Q: A phenylalanine sits in a short helix near the start of the target, the bifunctional protein HldE from Gammaproteobacteria, or possibly one domain of it. How does a 68-residue minibinder meet this site?

Target: MKVTLPDFRRAGVLVVGDVMLDRYWYGPTSRISPEAPVPVVKVETIEERPGGAANVAMNIASLGANSRLVGLTGIDDAARALSAKLNEVNVRCDFVSVPTHPTITKLRVLSRNQQLIRLDFEEGFSNVDPQPIMERIQQALPQIGALVLSDYAKGALSKVQGMIALARAAKVPGTDRPERHRF

Starting binder: RRLRPGDFLIAVVNEDSVFIFFVPADGDIEVFELDRDDDSASFELSLDDGETLTISYRNGELVFELTR

The predicted pose of the binder on its target:
């Protein structure tokens, strides 16, 4: 059939890597705290933006492709915020939840055009068992035409060479993709 | 390059390098490296519908673009 859409968009794209949340708290500083010589910020607005591998997945979705994302998160409100933001733009998330670690989050507190402080929520994922990620990759491979491994050295890709080998073994001669995907 | 039904693409990005593995359905795997410090660092694939997929690395992110 000659009228075929590009395999890239049909087959879907799996992004695997280090995900993080950029969180912004905005509000006026009301006055010096009676507890300490620090400003008190009355938080009025919260903005959240996916980061790391999640940005790549969003970019792919914006092109009209079937975008899927695998990464490590904690069990916390940052993980829920990531999922909600990505779902809004049609990124299918399949996160591995790690109860012993927070979702990597960079929280910025701002008052009128100026950043006052940044709080980083992060414990490295390097010692986390890579098998759940490997299983998600293996399960998705028949349905995708591209794999993106986005490594920010936070631990999600501790077995990156194994991930490459898994994808090559599944796609080297005679391997076919599931019918529901395109590229 | 031309991306056809059955071809597969692997992109690996880390702090030091960007690699593109082009896995054709009926040929040898080809490996390309993008220079992260060069604004000419892009990889282009022709699609069956006449569009071009450009993969580049900018501001610490892998960026995908479609053009005709």
């Amino acid at each position: 059939m000659k009228v075929t859409l590009p395999d890239f968009r049909r087959a879907g794209v799996l992004v695997v890597g280090d995900v993080m949340l950029d969180r912004y708290w905005y509000g006026p500083t009301s006055r010096i705290s009676p507890e300490a010589p620090v400003p008190v910020v009355k938080v009025e607005t919260i903005e959240e933006r996916p980061g790391g591998a999640a940005n790549v997945a969003m970019n792919i979705a914006s092109l009209g492709a079937n975008s899927r994302l695998v990464g490590l998160t904690g069990i916390d409100d940052a993980a829920r915020a990531l999922s909600a933001k990505l779902n809004e733009v049609n990124v299918r998330c399949d996160f591995v939840s790690v109860p012993t670690h927070p979702t990597i989050t960079k929280l910025r507190v701002l008052s009128r055009n100026q950043q006052l402080i940044r709080l980083d929520f992060e414990e490295g994922f390097s010692n986390v068992d890579p098998q759940p990620i490997m299983e998600r990759i293996q399960q998705a491979l028949p349905q995708i035409g591209a794999l993106v491994l986005s490594d920010y050295a936070k631990g999600a890709l501790s077995k990156v060479q194994g991930m490459i080998a898994l994808a090559r073994a599944a796609k080297v001669p005679g391997t076919d993709r599931p019918e529901r995907h395109r590229f | 390059r031309r991306l056809r039904p059955g071809d597969f693409l692997i992109a690996v990005v880390n702090e030091d390098s960007v690699f593109i593995f082009f896995v054709p359905a009926d040929g040898d795997i080809e490996v390309f490296e993008l220079d992260r410090d060069d604004d000419s660092a892009s990889f282009e694939l022709s699609l069956d519908d006449g569009e071009t997929l450009t993969i580049s690395y900018r501001n610490g992110e892998l960026v995908f673009e479609l053009t005709r």

A: The binder's first strand pairs with the target strand around Leu147 and Leu149, while binder Leu3, Leu53 and Phe64 gather around that phenylalanine, target Phe8. Every structure and binding outcome here is computed, with nothing measured. Each variant is compared with the working design, the best so far.

Q: What does Asp7→Tyr do to the binder?

A: Predicted affinity decreases. Binder Asp7 lies in a loop and only grazes target Gly145, while the tyrosine variant has no reliable pose. So faint a contact does not explain the loss, and the starting design stays.

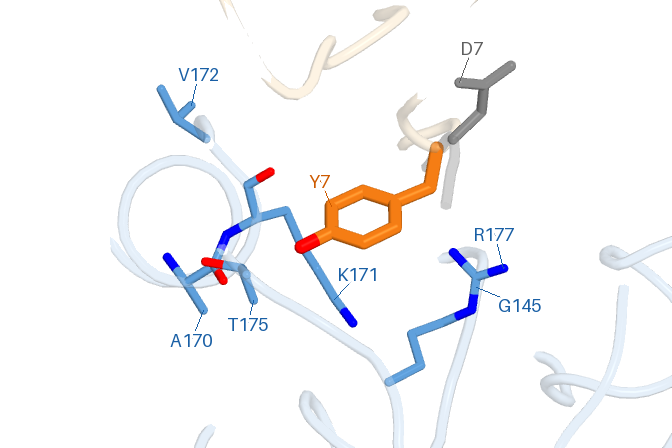
Asp7→Tyr, overlaid on the earlier pose near target Gly145, Lys171 and Val172, with the old side chain gray, the new one orange and target residues blue. These views use one predicted model apiece and draw its polar contacts as dashes; the text counts only contacts that most of the models share.

Q: And Asp7→Glu together with Leu62→Lys?

A: Predicted binding is reduced, and the binder's placement is uncertain. Leu62, in its sixth strand, brushes target Val56, Asn59 and Val148. A charge may be unwelcome beside those valines, but the change at position 7 could also be responsible.

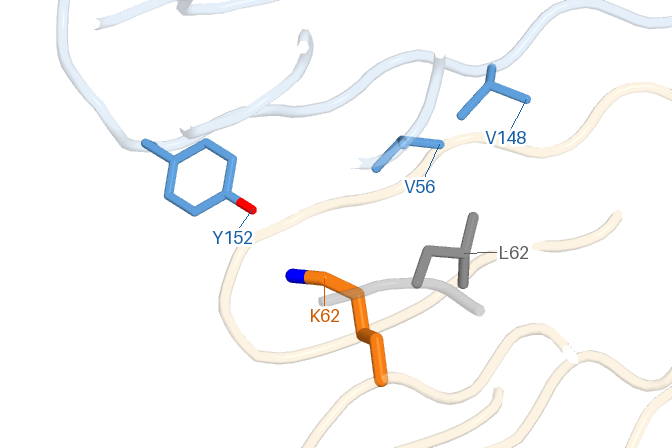
Leu62→Lys, overlaid on the earlier pose beside target Val56, Val148 and Tyr152.

Q: How does Glu61→Lys fare?

A: The modelled interaction gets weaker. Glu61, also in the sixth strand, rests against target Asn55 and hydrogen-bonds to it. Lysine reverses the charge and cannot accept a hydrogen bond, which may matter, though no dependable pose emerges to show it.

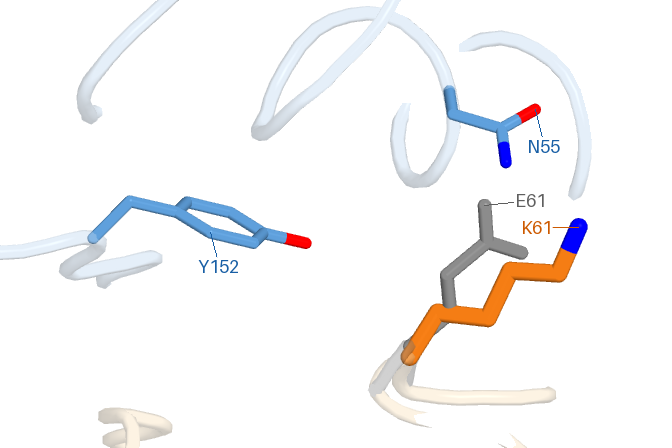
Glu61→Lys near target Asn55 and Tyr152.

Q: What about Ala11→Pro with Leu66→Phe?

A: Predicted affinity decreases, with no clear binding arrangement. Binder Ala11 makes backbone hydrogen bonds to target Leu147 and Leu149 and sits against Val148, while binder Leu66 touches target Leu63. Proline lacks the amide hydrogen used in strand pairing, so it is a plausible culprit, but the two mutations are not separated.

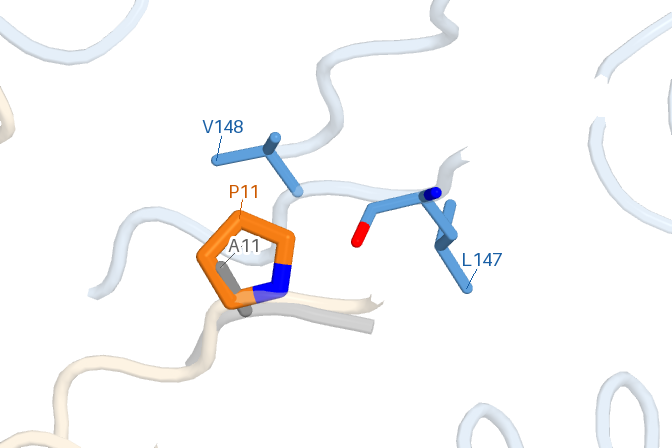
Ala11→Pro, overlaid on the earlier pose beside target Leu147 and Val148.

Q: What comes of Leu3→Phe with Glu61→Gln?

A: Predicted binding is greatly improved, and this becomes the working design. In the binder's opening loop, Leu3 lies against target Phe8, whereas Phe3 only skims target Pro6 and Gly145. Gln61 gives up the hydrogen bond to target Asn55 for a light touch, and binder Pro5 gains contact with target Thr4. These contacts do not account for so large a gain, and neither mutation can take the credit alone.

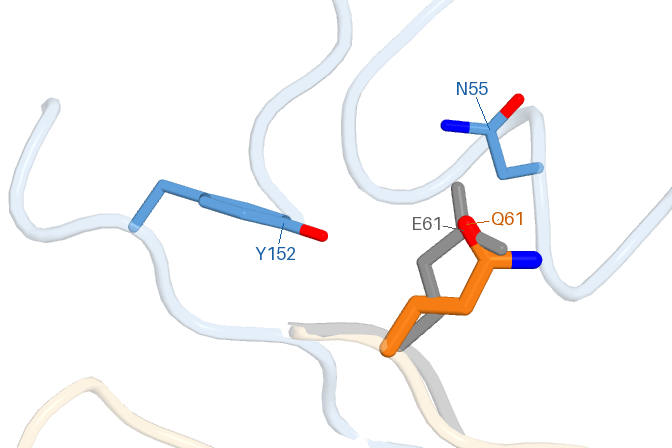
Glu61→Gln near target Asn55 and Tyr152.

Q: What is the effect of Ile29→Glu?

A: Predicted affinity increases. Ile29, in a binder loop, simply leans on target Arg168, but glutamate forms a salt bridge with it, and binder Phe21 also comes to rest on that arginine. Pairing opposite charges probably explains the gain. Glu29 joins Phe3 and Gln61 in the working design, whose model now has Phe3 against target Phe8 and Gln61 against target Asn55.

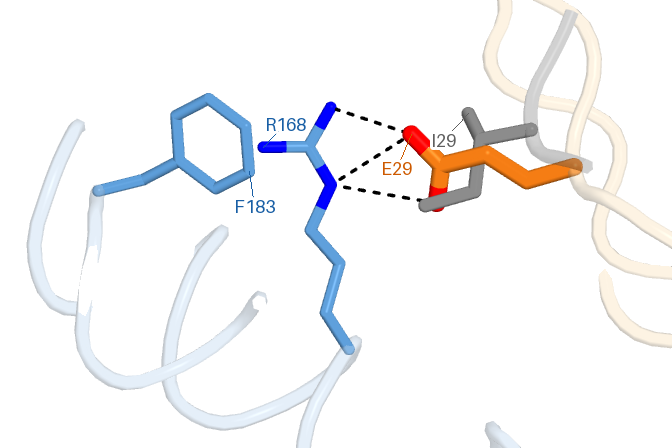
Ile29→Glu with target Arg168 and Phe183.

Q: How about Phe64→Asn?

A: The modelled interaction gets much weaker. From the sixth strand, Phe64 nestles among target Phe8, Val56, Ile60 and Val148, with a backbone hydrogen bond to Asn59. Asparagine merely grazes target Leu63, and binder Asn14, Gln61 and Leu66 lose contacts too. A small polar side chain apparently cannot fill this hydrophobic hollow.

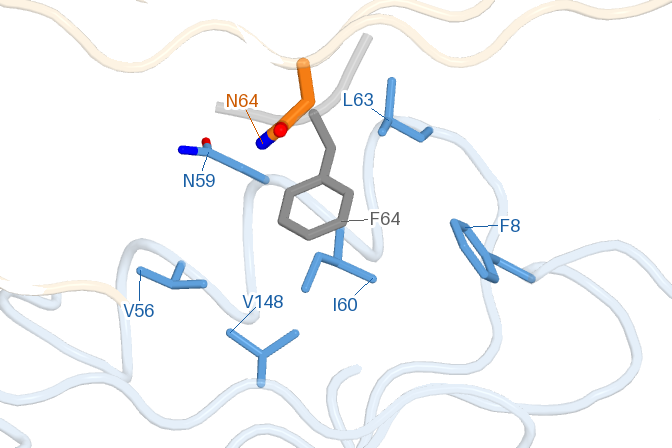
Phe64→Asn among target Phe8, Val56, Asn59, Ile60, Leu63 and Val148.

Q: What happens with Glu29→Gly and Leu66→Asn?

A: Predicted binding is sharply reduced, and the pose becomes unreliable. Glycine removes the side chain that pairs with target Arg168, while asparagine puts a polar group where leucine meets target Leu63. Either could hurt, and their shares are unknown.

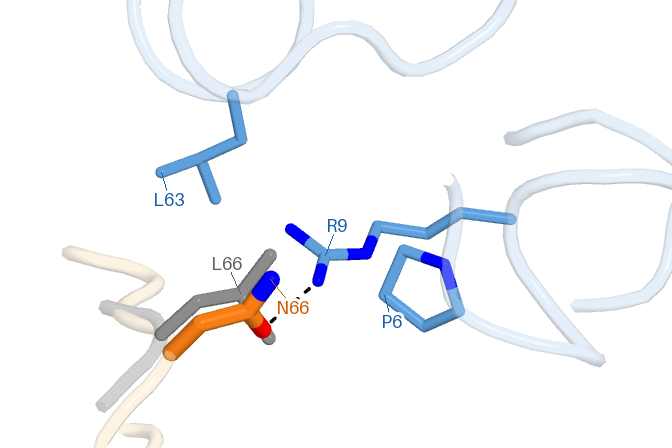
Leu66→Asn near target Pro6, Arg9 and Leu63.

Q: And Leu9→Thr?

A: There is a large decrease in predicted affinity. Leu9, in the binder's first strand, covers target Ala146 and makes backbone hydrogen bonds to Gly145 and Leu147. Threonine keeps those bonds but loses Ala146, and the pose shifts. Binder Ile10 gains target Ile164, but binder Phe21 leaves Arg168, Gln61 leaves Asn55, and Phe64 loses its bond to Asn59. The hydrophobic side chain seems to help seat the strand.

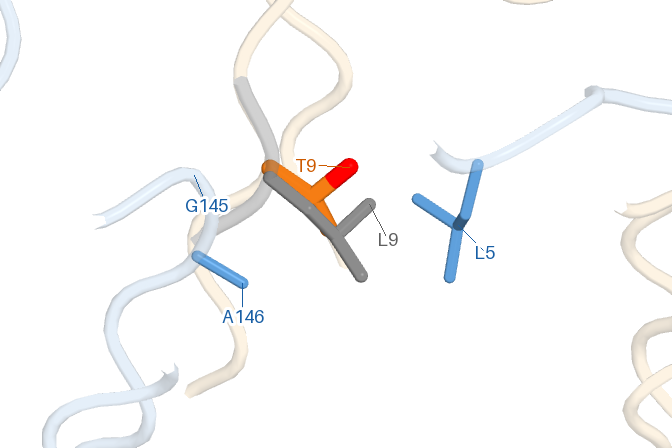
Leu9→Thr beside target Leu5, Gly145 and Ala146.

Q: What about Leu9→Phe with Val13→Asn?

A: Predicted binding is essentially unchanged. Phe9 keeps the backbone bonds and target Ala146, and also reaches target Phe8. Further along the strand, Asn13 retains the pairing with target Leu149 and Asp151 and adds a hydrogen bond to the Asp151 backbone. Binder Phe8 and Ile10 gain contacts while binder Ala11, Phe21 and Gln61 lose some, so the effects may cancel. The working design stays.

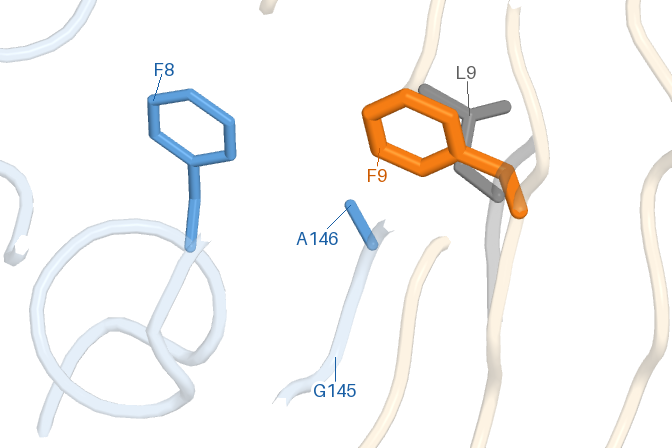
Leu9→Phe beside target Phe8, Gly145 and Ala146.

Q: Where does Leu9→Gln lead?

A: To a far weaker modelled interaction, without a trustworthy pose. Glutamine has enough length to reach target Ala146, but its tip is polar. Taken with threonine and phenylalanine, this suggests that position 9 needs a sizeable nonpolar side chain.

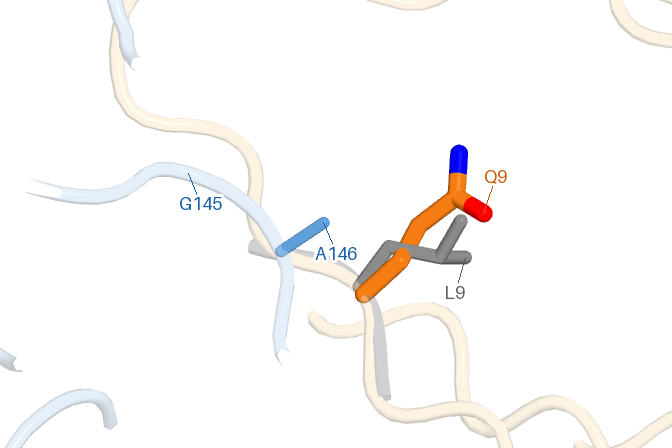
Leu9→Gln near target Gly145 and Ala146.

Q: How do Phe21→Tyr and Gln61→Met fare together?

A: Predicted affinity stays about level. In the binder's second strand, Tyr21 contacts target Ile164 in place of Arg168. Met61 keeps target Asn55 and adds Val56, as suits a flexible nonpolar side chain. The pair is tolerated but not carried forward.

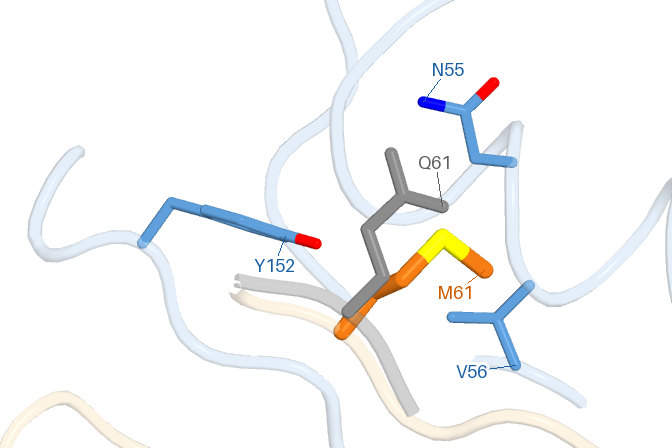
Gln61→Met with target Asn55, Val56 and Tyr152.

Q: What does Ala11→Trp do?

A: Predicted affinity decreases steeply. The backbone bonds to target Leu147 and Leu149 survive, but the contact with Val148 goes. Binder Ile10 gains target Ile164, while binder Leu53 leaves target Phe8, Gln61 leaves Asn55, and Phe64 loses its bond to Asn59. The bulky ring probably pushes apart surfaces that alanine allows to close.

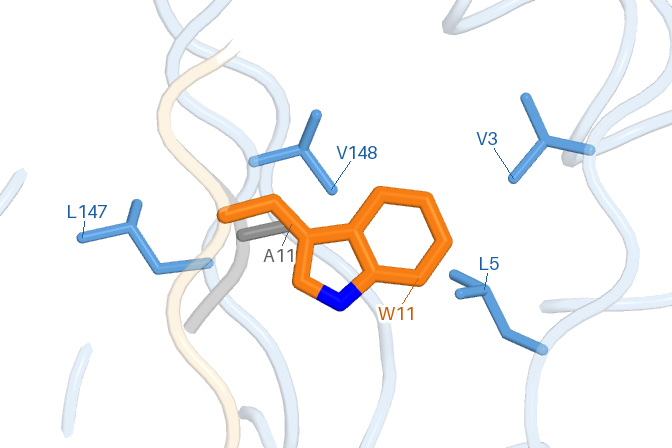
Ala11→Trp near target Val3, Leu5, Leu147 and Val148.

Q: And Ile10→Met?

A: Predicted binding is much the same. Ile10, in the first strand, touches target Ala167. Methionine also reaches Leu147 and Ile164, and binder Phe8 picks up Ala167. Both side chains appear to suit this nonpolar surface, and the extra contact brings no clear benefit, so Ile10 remains.

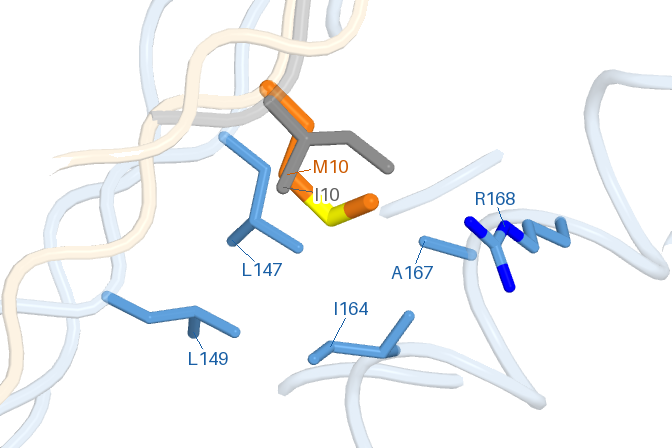
Ile10→Met among target Leu147, Leu149, Ile164, Ala167 and Arg168.

Q: What follows from Phe3→Val with Arg4→Ala?

A: The modelled interaction gets considerably weaker. Val3 still meets target Phe8, and Ala4, like the arginine, only brushes target Asp7. Elsewhere binder Ile10 gains target Ile164, but binder Asn14, Phe21 and Gln61 lose Asp151, Arg168 and Asn55, respectively. Less bulk at position 3 or the lost charge near Asp7 might matter, but the local contacts do not settle it.

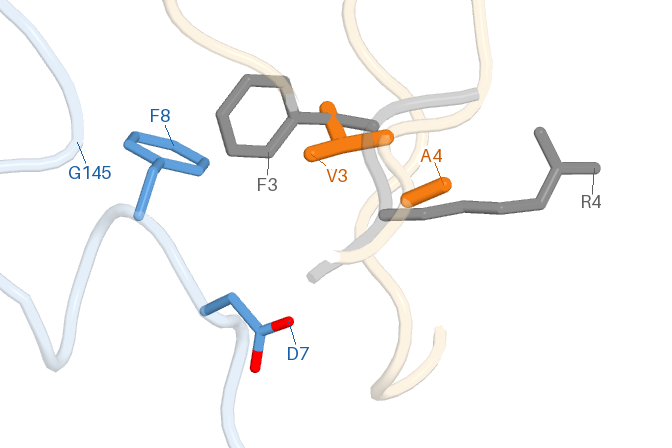
Phe3→Val and Arg4→Ala near target Asp7, Phe8 and Gly145.

Q: What about the binder's own Phe8→Tyr, with Leu47→Ile?

A: Predicted binding is strongly reduced. Binder Phe8 lies in a pocket formed by target Leu141, Ile144, Gly145, Ala146, Leu147 and Lys171. Tyrosine loses Leu141 and gains Ala167. In the fourth strand, Leu47 has no steady target contact, whereas Ile47 skims target Pro6 and Phe8. Binder Asp49 also loses its salt bridge to target Arg9. The hydroxyl may fit poorly in a largely nonpolar pocket, though Ile47 could contribute.

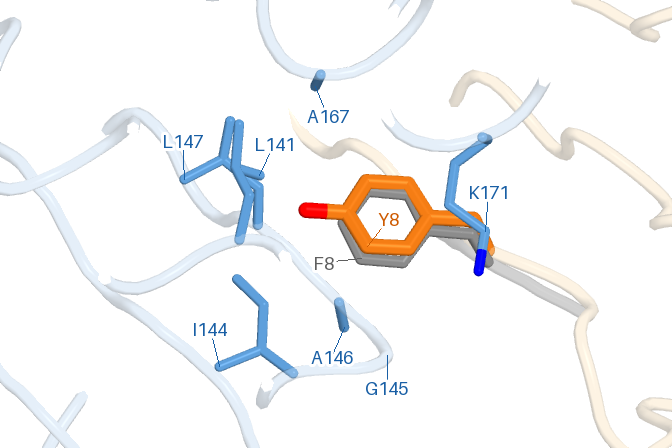
Phe8→Tyr among target Leu141, Ile144, Gly145, Ala146, Leu147, Ala167 and Lys171.

Q: Which design comes out best overall?

A: The one carrying Leu3→Phe, Ile29→Glu and Glu61→Gln. Its predicted binding is greatly improved over the start, and its interface is modelled with confidence.

Final binder: RRFRPGDFLIAVVNEDSVFIFFVPADGDEEVFELDRDDDSASFELSLDDGETLTISYRNGQLVFELTR

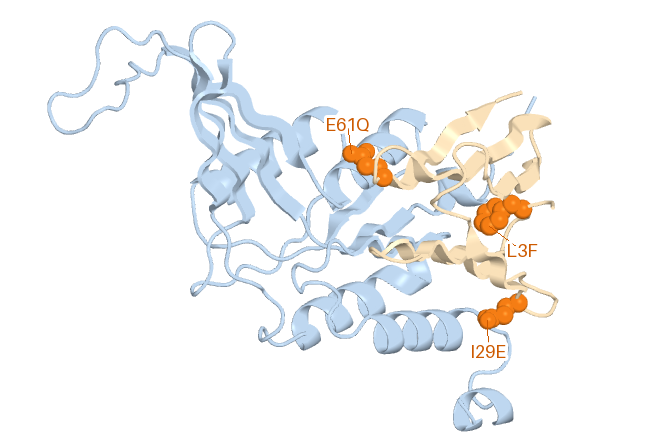
The whole final complex, with the target pale blue, the binder pale orange and the side chains that differ from the start as orange spheres.

Q: What does this target want from a binder?

A: The predictions favor a strand that pairs through binder positions 9, 11 and 13 with the target backbone from Gly145 to Asp151. Along it they favor phenylalanine at 8, a large hydrophobe at 9, isoleucine or methionine at 10, and a small alanine at 11. Binder Phe64 fills the hollow beside target Phe8, with Phe3 and Leu53 also against that ring and Leu66 against target Leu63. Acidic side chains suit the target's arginines, with binder Glu29 at Arg168 and binder Asp49 and Glu51 at Arg9. An uncharged side chain looks suitable at 61, though that evidence comes from paired mutations.

The clearest things to avoid are polar side chains at 9 or 64, bulk at 11, lysine at 61 and tyrosine at 7. Proline in the pairing strand, tyrosine at 8 and trimming positions 3 and 4 are also suspect, though each appears only in a double mutant.